Shaping a nanobody against peptide deformylase

The starting design is a 124-residue nanobody modelled against peptide deformylase from Bacillota, the enzyme that removes the formyl group from newly made proteins. Every structure and binding effect here is a computer prediction rather than a measurement. Residues are numbered sequentially along each chain, without an antibody numbering scheme.

Target sequence: MALREIRLSDDPILRKKSKEITEITDRIKILLDDMIDTMNEAEGVGLAAPQVGVLRRAVVIDVGEGPIKLINPVITEMKGEEIDIEGCLSVPNRSGTVSRPQWVKVRYLDENGKEKVLEGTGLLARAICHEIDHLEGILYIDKIIEEVEIEEKNLSDEV

Starting nanobody: QVQLVESGGGLVQAGGSLRLSCAASGFTYSIFAMAWFRRAPGKEREFVAAINLYQGRTFYTDSVKGRFTISRDHAKNTVSLQMNSLRPEDTAVYYCAAAFYFVRPSALQSYHYWGQGTRVTVSA

Folding the sequences together gives this model.
């Protein structure tokens, strides 16, 4: 498996819409595996293909129950509202509050081309919304309610 | 009011064991990860261990791998650090830290809140 370069927010690729995957090739399967390795190395809970320079509608998420590979994901239902803090591997050293649905239903293809439906709550719902936004060229910083600053209690150690 | 409260520090002989605990309270938003850092006299804070509270994945600095174990209370924003085979160079003030998202577990700037610290002294 190979690690991929995570693109940062000044890269225009992150503002482009990603293309639907119409055929699940070996290259797409390798991309998904590499994305999982890249996400895990960077200690994220989600990663979208544009963040590694590939404008295809592929997302990986792992919020504690193992990785999920989502091809062409579409949110079909949303319920509720929850405000919590987000960060992004492509926007280092920033975090802020973002409002998301408390619950979502998402339809997607797995890597074998089978249609799947997933219901997510809490962090999973937030991760799904966050990663699907990347496929539309939307970053969480577009939706920040309030920026959250790093606490300065340890000034001698802070960079 | 946000608080991280460490406990369990003390004096221990080399080769001994100690268990630190950190309780988080007063947080409005979800805590994604908790960590331990330490500062020896005259030195900068250094990363010791971290755990994400959702995935349960753990991270350790090389000098403590196999000797220290970070763990979480499943139902609470509480973490512990089991420190075995302690050495005099483990002597430091140990600080608990909390992050609302987790990107770089060893970086000080990943952590949004810090405890006051608990002293661990390992005598020869």
């Amino acid at each position: 498996m190979a690690l991929r370069e995570i693109r940062l927010s000044d890269d225009p690729i992150l503002r482009k819409k990603s293309k639907e995957i119409t055929e699940i090739t070996d290259r797409i399967k390798i991309l998904l595996d590499d994305m999982i390795d890249t996400m895990n190395e960077a200690e994220g809970v989600g990663l979208a293909a544009p963040q590694v320079g590939v404008l295809r509608r592929a997302v990986v998420i792992d919020v504690g129950e193992g990785p999920i590979k989502l091809i062409n994901p579409v949110i079909t239902e949303m319920k509720g509202e929850e405000i919590d803090i987000e960060g992004c591997l492509s926007v280092p050293n920033r975090s802020g509050t973002v409002s998301r649905p408390q619950w979502v239903k998402v339809r997607y293809l797995d890597e074998n081309g089978k249609e799947k439906v997933l219901e997510g709550t809490g962090l999973l719902a937030r991760a799904i919304c966050h990663e699907i936004d990347h496929l539309e060229g939307i970053l969480y910083i577009d939706k920040i309610i309030e920026e959250v600053e790093i606490e300065e209690k340890n000034l001698s150690d802070e960079v | 009011q946000v608080q991280l409260v460490e406990s369990g520090g003390g004096l221990v002989q080399a080769g001994g064991s100690l268990r630190l605990s950190c309780a988080a309270s007063g947080f409005t938003y979800s805590i994604f990860a908790m960590a331990w850092f330490r500062r020896a006299p005259g030195k900068e804070r250094e990363f010791v261990a971290a755990i994400n509270l959702y995935q349960g994945r753990t991270f350790y600095t090389d000098s403590v791998k196999g000797r220290f174990t970070i763990s979480r209370d499943h139902a609470k924003n509480t973490v512990s650090l089991q420190m075995n085979s302690l050495r005099p160079e483990d002597t430091a003030v140990y600080y608990c830290a909390a992050a609302f998202y987790f990107v770089r577990p060893s970086a000080l700037q990943s952590y949004h809140y810090w405890g006051q610290g608990t002293r661990v002294t390992v005598s020869a």

All three binding loops meet the enzyme. In CDR1, Y29 lies against target strand residues I83, D84, I85 and T97, S30 hydrogen-bonds to target D84, and F32 touches target V45 and L123. In CDR2, Y54 also meets target L123, Q55 hydrogen-bonds to the backbone of target D62, and R57 forms a salt bridge with target E43. CDR3 spreads over target I85 and the loops carrying E43, G87, L89 and S95. Even the framework contributes, with R39 and R45 beside target D157. All changes below are made in the nanobody.

The first design, Y54→P, scores above the start. Tyrosine at this CDR2 position touches target L123, whereas proline reaches both L123 and V45. A compact nonpolar ring plausibly fits these aliphatic side chains better, and proline may also steady the loop. This becomes the best design so far.

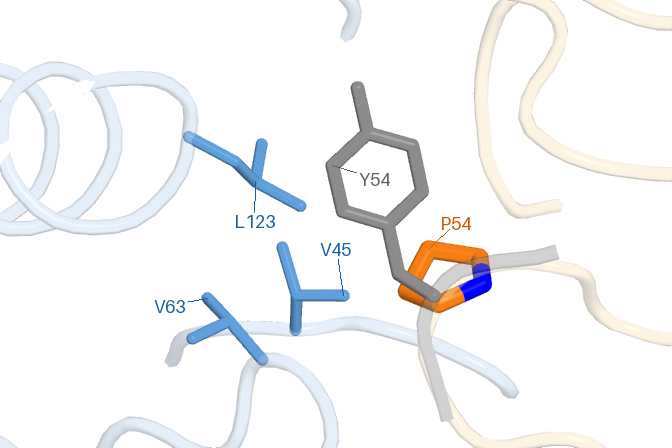
Y54→P beside target V45, V63 and L123, with the old side chain gray, the new one orange and target residues blue. Here and below, any dashes link polar atoms that lie close in one sampled model; some don't hold up in repeat predictions, and the text doesn't count them.

N52→K + F100→V + Y101→L + F102→Y is predicted to destabilize the complex greatly. Beforehand, N52 in CDR2 grazes target E43, while in CDR3 F100 meets target I85, Y101 meets target G87, and F102 covers target E43 to V45. The variant cannot be placed reliably, so there are no new contacts to compare, and no single change can take the blame.

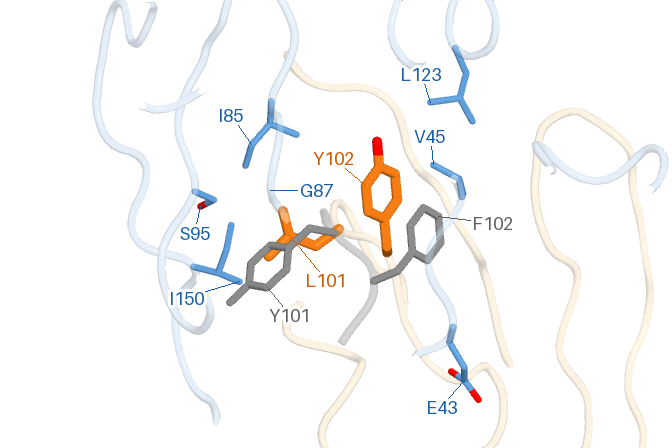
F102→Y and Y101→L near target E43, V45, G87 and S95.

With F32→N, predicted binding is sharply reduced. The CDR1 phenylalanine rests against target L123, and the asparagine variant has no dependable modelled position. A small polar amide is probably a poor substitute for a ring that covers a leucine.

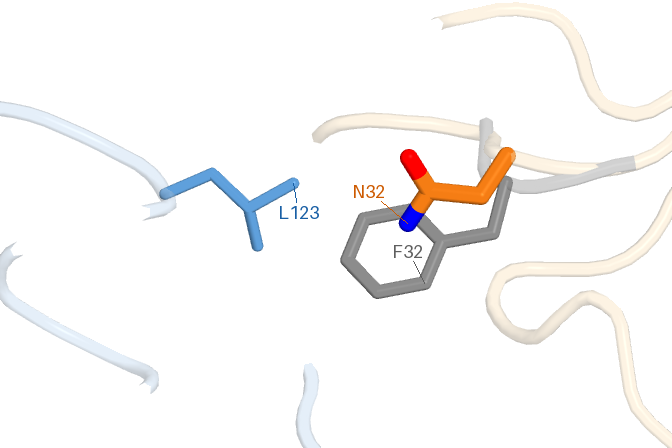
F32→N beside target L123, with the variant laid onto the earlier design's pose.

F32→Y scores below the best design so far. The ring still touches target L123, but nanobody R57 loses a hydrogen bond to the backbone of target N40. Keeping an aromatic ring seems to limit the damage compared with asparagine, though the added hydroxyl may sit awkwardly on a nonpolar patch. F32 stays.

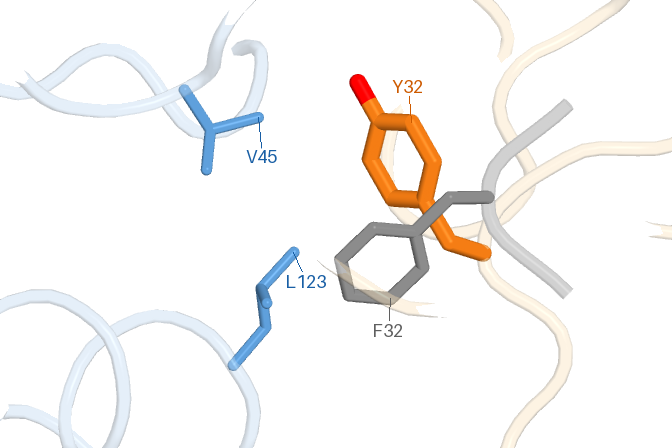
F32→Y beside target V45 and L123.

N52→R is predicted to destabilize the complex severely. Asparagine makes only glancing contact with target E43, and with arginine no trustworthy binding arrangement emerges. One might expect a salt bridge to the glutamate, but a nearby opposite charge helps only if the geometry permits. The long side chain may simply lack room.

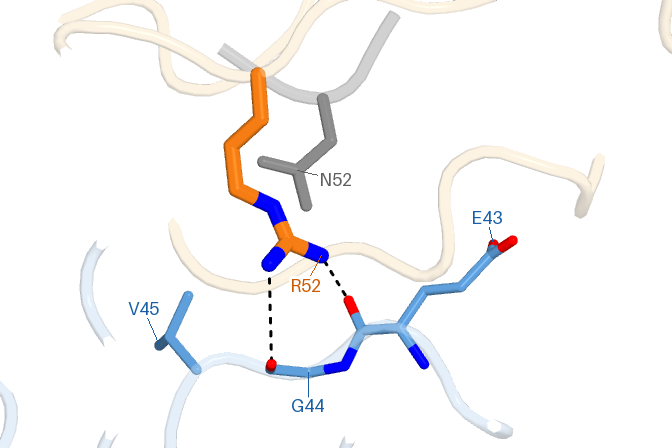
N52→R beside target E43, G44 and V45.

S30→K + Y101→F scores far below the best design so far. S30 holds target D84 through both backbone and side-chain hydrogen bonds, and Y101 lies against target G87. The variant's placement is uncertain. Lysine is unlikely to reproduce serine's short-range bond, and phenylalanine lacks the tyrosine hydroxyl, so either change could matter.

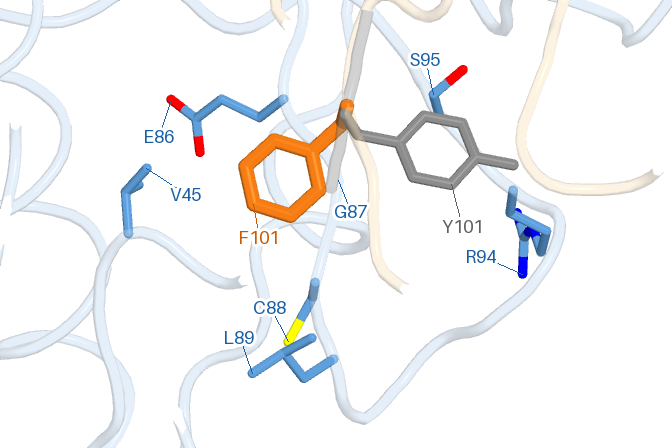
Y101→F among target V45, E86 to L89, R94 and S95.

For Y29→W + Y101→Q + F102→Y + V103→M, predicted binding is greatly reduced. These changes alter both the CDR1 ring that covers the target's I83 to I85 strand and the CDR3 stretch that meets target G87 and A42 to V45. Without a reliable model of the new complex, their effects cannot be separated.

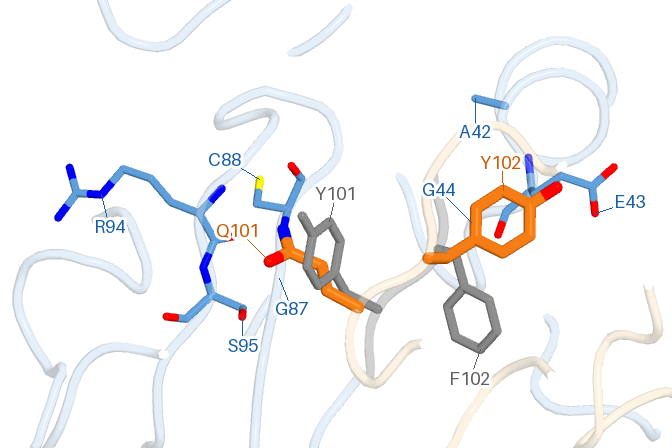
F102→Y and Y101→Q near target E43, G44 and G87, with the variant laid onto the earlier design's pose.

Y29→R + F100→L also scores far below the best design so far. Both original rings lean on target I85, with Y29 extending over target I83, D84 and T97, and the variant finds no convincing placement. Flat aromatic faces may cover this strand better than a flexible charged chain and a smaller aliphatic one. Only Y54→P has been carried forward up to here.

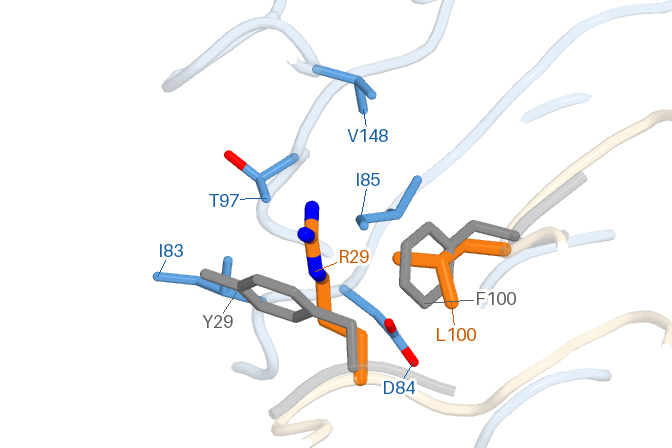
Y29→R and F100→L near target I83 to I85, T97 and V148, with the variant laid onto the earlier design's pose.

F100→L + V103→F + L108→M + Q109→E, all in CDR3, is predicted to stabilize the complex. L100 keeps the contact with target I85. F103 rests on target L89, where valine only brushed target A42, and M108 meets target L155 more fully than leucine did. Position 109 remains peripheral, moving from near target N93 and E152 to near I150. The added nonpolar contact may outweigh a lost hydrogen bond from nanobody Q55 to the backbone of target G44, though no change is isolated. All four are carried forward. Since leucine is tolerated at 100 here, Y29→R looks the likelier problem in the previous design.

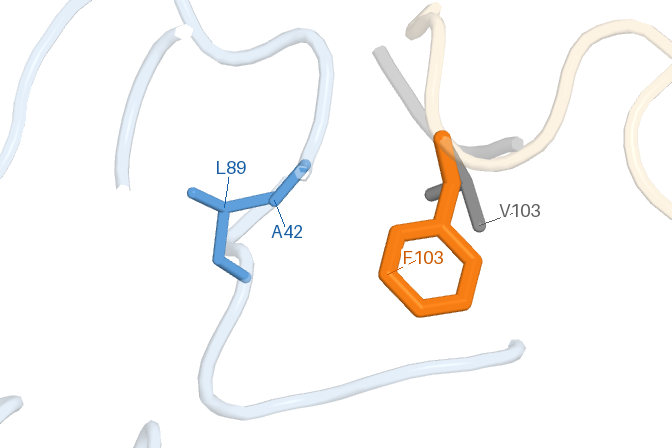
V103→F beside target A42 and L89.

P54→F scores below this new best design. Phenylalanine keeps proline's contact with target L123 but loses the one with V45, much like the starting tyrosine. A larger hydrophobic side chain does not necessarily fit a hydrophobic patch better.

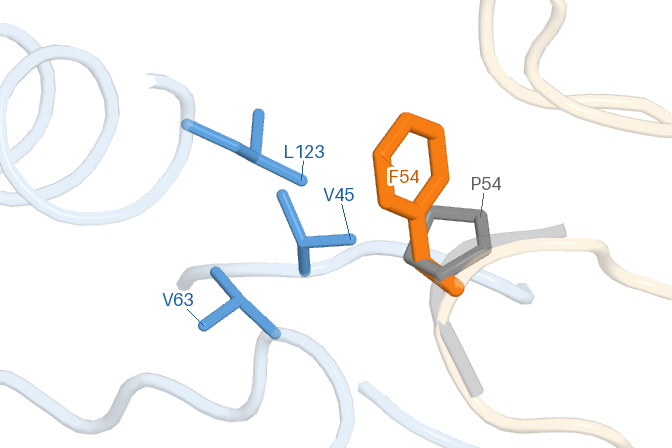
P54→F beside target V45, V63 and L123.

P54→H leaves predicted binding greatly reduced. Histidine likewise touches target L123 and misses V45, and a new contact between nanobody Y101 and target E86 does not compensate. The contacts do not explain why it fares worse than phenylalanine, although its polarity may be a further cost. P54 stays.

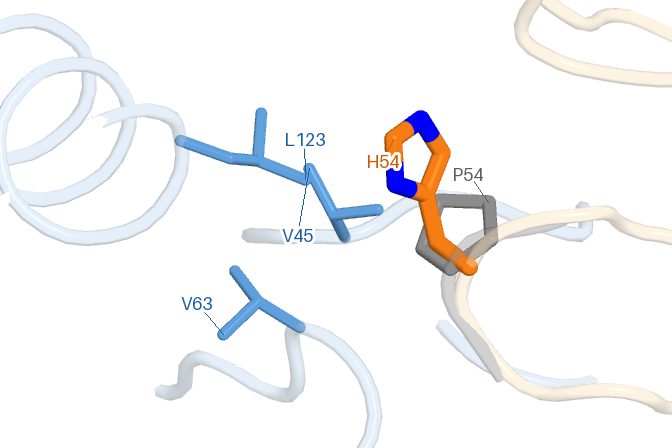
P54→H beside target V45, V63 and L123.

With L100→F + F102→G, predicted binding is improved. The restored F100 reaches target V148 as well as I85. F102 had been only skimming target E43, and the glycine replacing it makes a backbone-to-backbone hydrogen bond with target N93. Nanobody Q55 regains its bond to the backbone of target G44, which nanobody Y101 now touches too. Glycine plausibly lets the main chain approach the target while the ring at 100 covers more surface. The pair shares the credit, and both are kept.

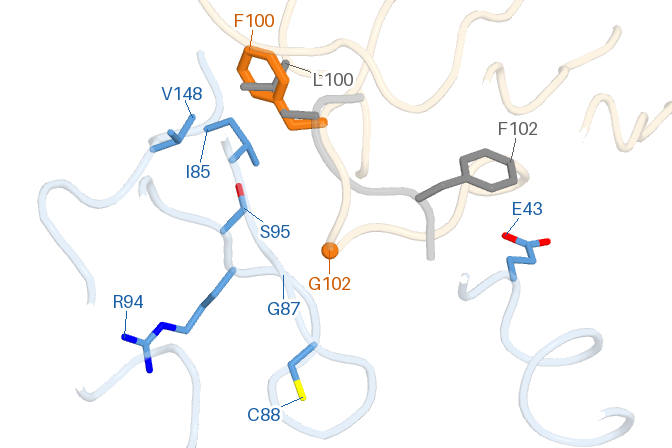
L100→F and F102→G near target E43, I85, G87, C88 and V148.

Y101→G is predicted to destabilize the complex. Tyrosine lies against target G44, V45 and G87 and hydrogen-bonds to the V45 backbone, while glycine retains only a faint touch on G87. Nanobody Q55 loses its bond to target G44, and F100 loses target V148. New contacts from nanobody M108 and W114 to target L155, and from H112 to target S95, may soften the loss. Unlike its neighbour, position 101 appears to need its side chain.

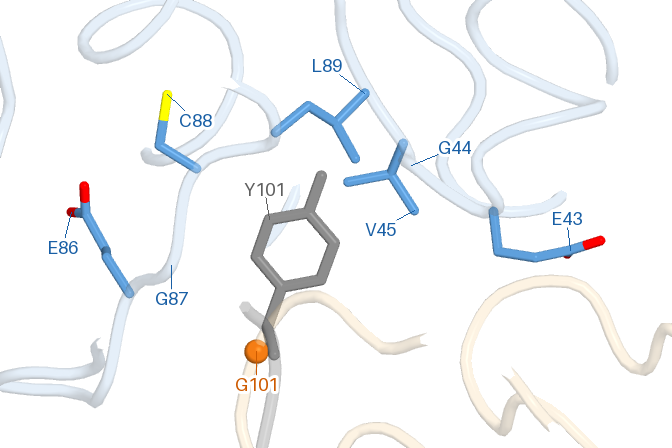
Y101→G among target E43 to V45 and E86 to L89.

G102→S scores far below the best design so far. The backbone bond to target N93 disappears, leaving serine loosely beside target E43 and L89, and nanobody Y101 comes away from target G44. A new salt bridge from framework R39 to target E158 does not make up for this. If even serine is so costly, the loop probably needs a tight approach or a backbone shape that glycine adopts most easily.

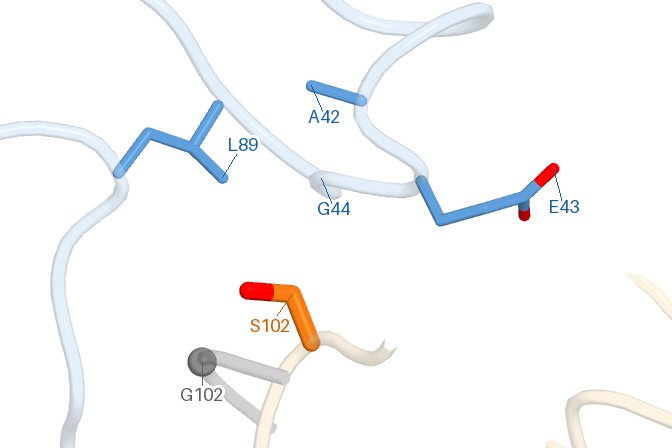
G102→S near target A42 to G44 and L89, with the earlier nanobody laid onto the new pose.

Q55→I is predicted to destabilize the complex strongly. This CDR2 glutamine hydrogen-bonds to the backbones of target G44 and D62, bridging separate loops, and touches G64. Isoleucine sits against target V63 and G64, but its side chain cannot hydrogen-bond. Nonpolar contact apparently cannot replace the bridge, even with framework W114 now reaching target L155.

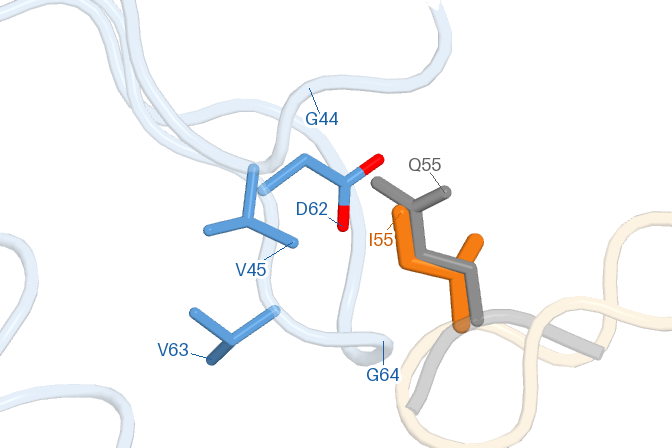
Q55→I among target G44, V45 and D62 to G64.

For F103→W + S110→N, predicted binding is sharply reduced. In the best design so far, F103 lies against target N93, R94 and I150. Tryptophan instead meets target G44, G87, C88 and L89, and the nanobody settles differently. N110 loses serine's slight contact with target I150. Nanobody S106 gains a hydrogen bond to target E43, but Q55 and Y101 lose their hold on target G44, and F100 leaves target V148. The bulkier ring may win its contacts at its neighbours' expense, though the two changes are not separated.

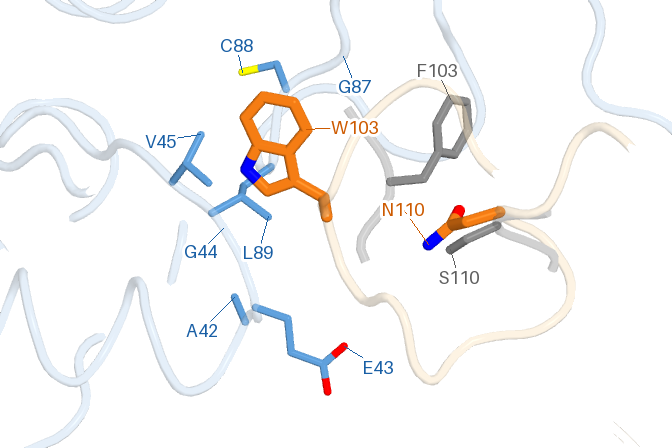
F103→W and S110→N with target A42 to V45 and G87 to L89, the earlier nanobody laid onto the new pose.

P54→Y + G102→F, which restores two starting residues, scores far below the best design so far. Position 54 touches target L123 either way. F102 covers target G87 to L89 but gives up the backbone bond to N93. The nanobody moves, with Y101 trading target G44 for E86 and F100 losing target V148. The result agrees with the earlier preferences for proline and glycine, without showing which matters more.

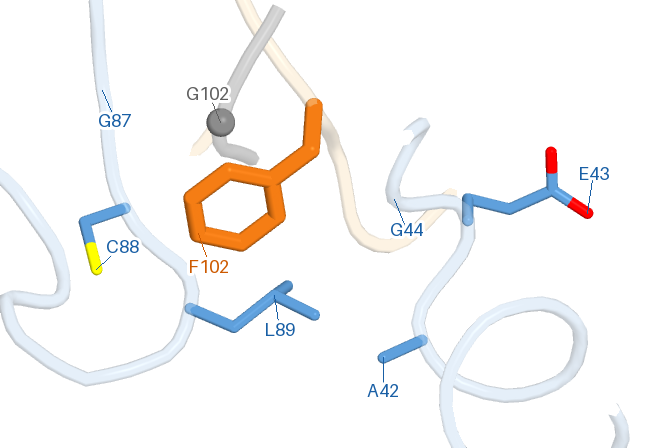
G102→F near target A42 to G44 and G87 to L89, with the earlier nanobody laid onto the new pose.

F103→V is predicted to stabilize the complex. Valine gives up the ring's contacts with target N93, R94 and I150 and only grazes E43 and L89, so its own contacts do not explain the gain. As the nanobody repositions, Y101 gains a backbone-to-backbone hydrogen bond with target G87 and contact with E86, and Q55 meets target V45. Both lose their links to target G44, and F100 loses target V148. The smaller side chain plausibly lets CDR3 seat more favorably as a whole, and it is kept.

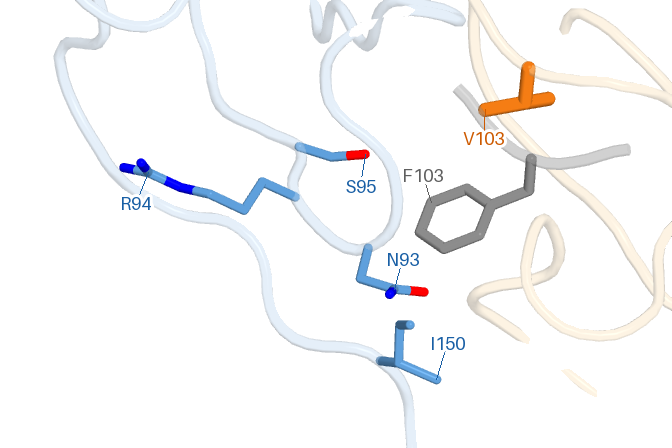
F103→V beside target N93, R94, S95 and I150.

This is the best design overall, and it scores far above the start, with a confidently predicted interface. Positions 100 and 103 are back to their original residues, so the net changes are Y54→P + F102→G + L108→M + Q109→E.

Final nanobody: QVQLVESGGGLVQAGGSLRLSCAASGFTYSIFAMAWFRRAPGKEREFVAAINLPQGRTFYTDSVKGRFTISRDHAKNTVSLQMNSLRPEDTAVYYCAAAFYGVRPSAMESYHYWGQGTRVTVSA

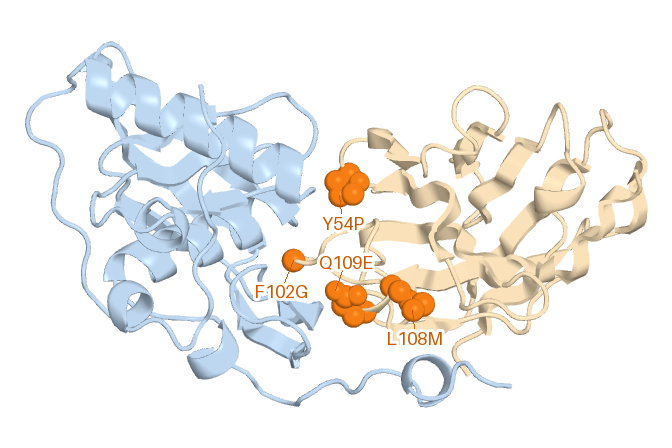
The final complex, with the target pale blue, the nanobody pale orange and the side chains that differ from the start as orange spheres.

The predictions favor a binder whose CDR3 main chain pairs with the target's, as Y101 and G102 finally do with target G87 and C88. Position 101 suits a tyrosine, which reaches target V45, E86 and helix residues L123, R126, A127 and H130. Position 102 suits glycine, and beside that glycine, valine at 103 is preferred to a large ring. Nanobody R104 to S106 then gather around target E43. M108 and E109 are compatible with this arrangement, but their individual worth is untested.

Around that center, the predictions favor aromatic rings at 29 and 100 over target I85 and a small hydrogen-bonding residue at 30 facing target D84, although these positions are varied only in combination. Single changes give firmer support to phenylalanine at 32 and proline at 54 by the target's V45 and L123 patch, and to glutamine at 55 for bonding to the target backbone. The things to avoid are polar groups at 32, arginine at 52, aromatic rings at 54, a purely nonpolar side chain at 55, and added bulk at 102.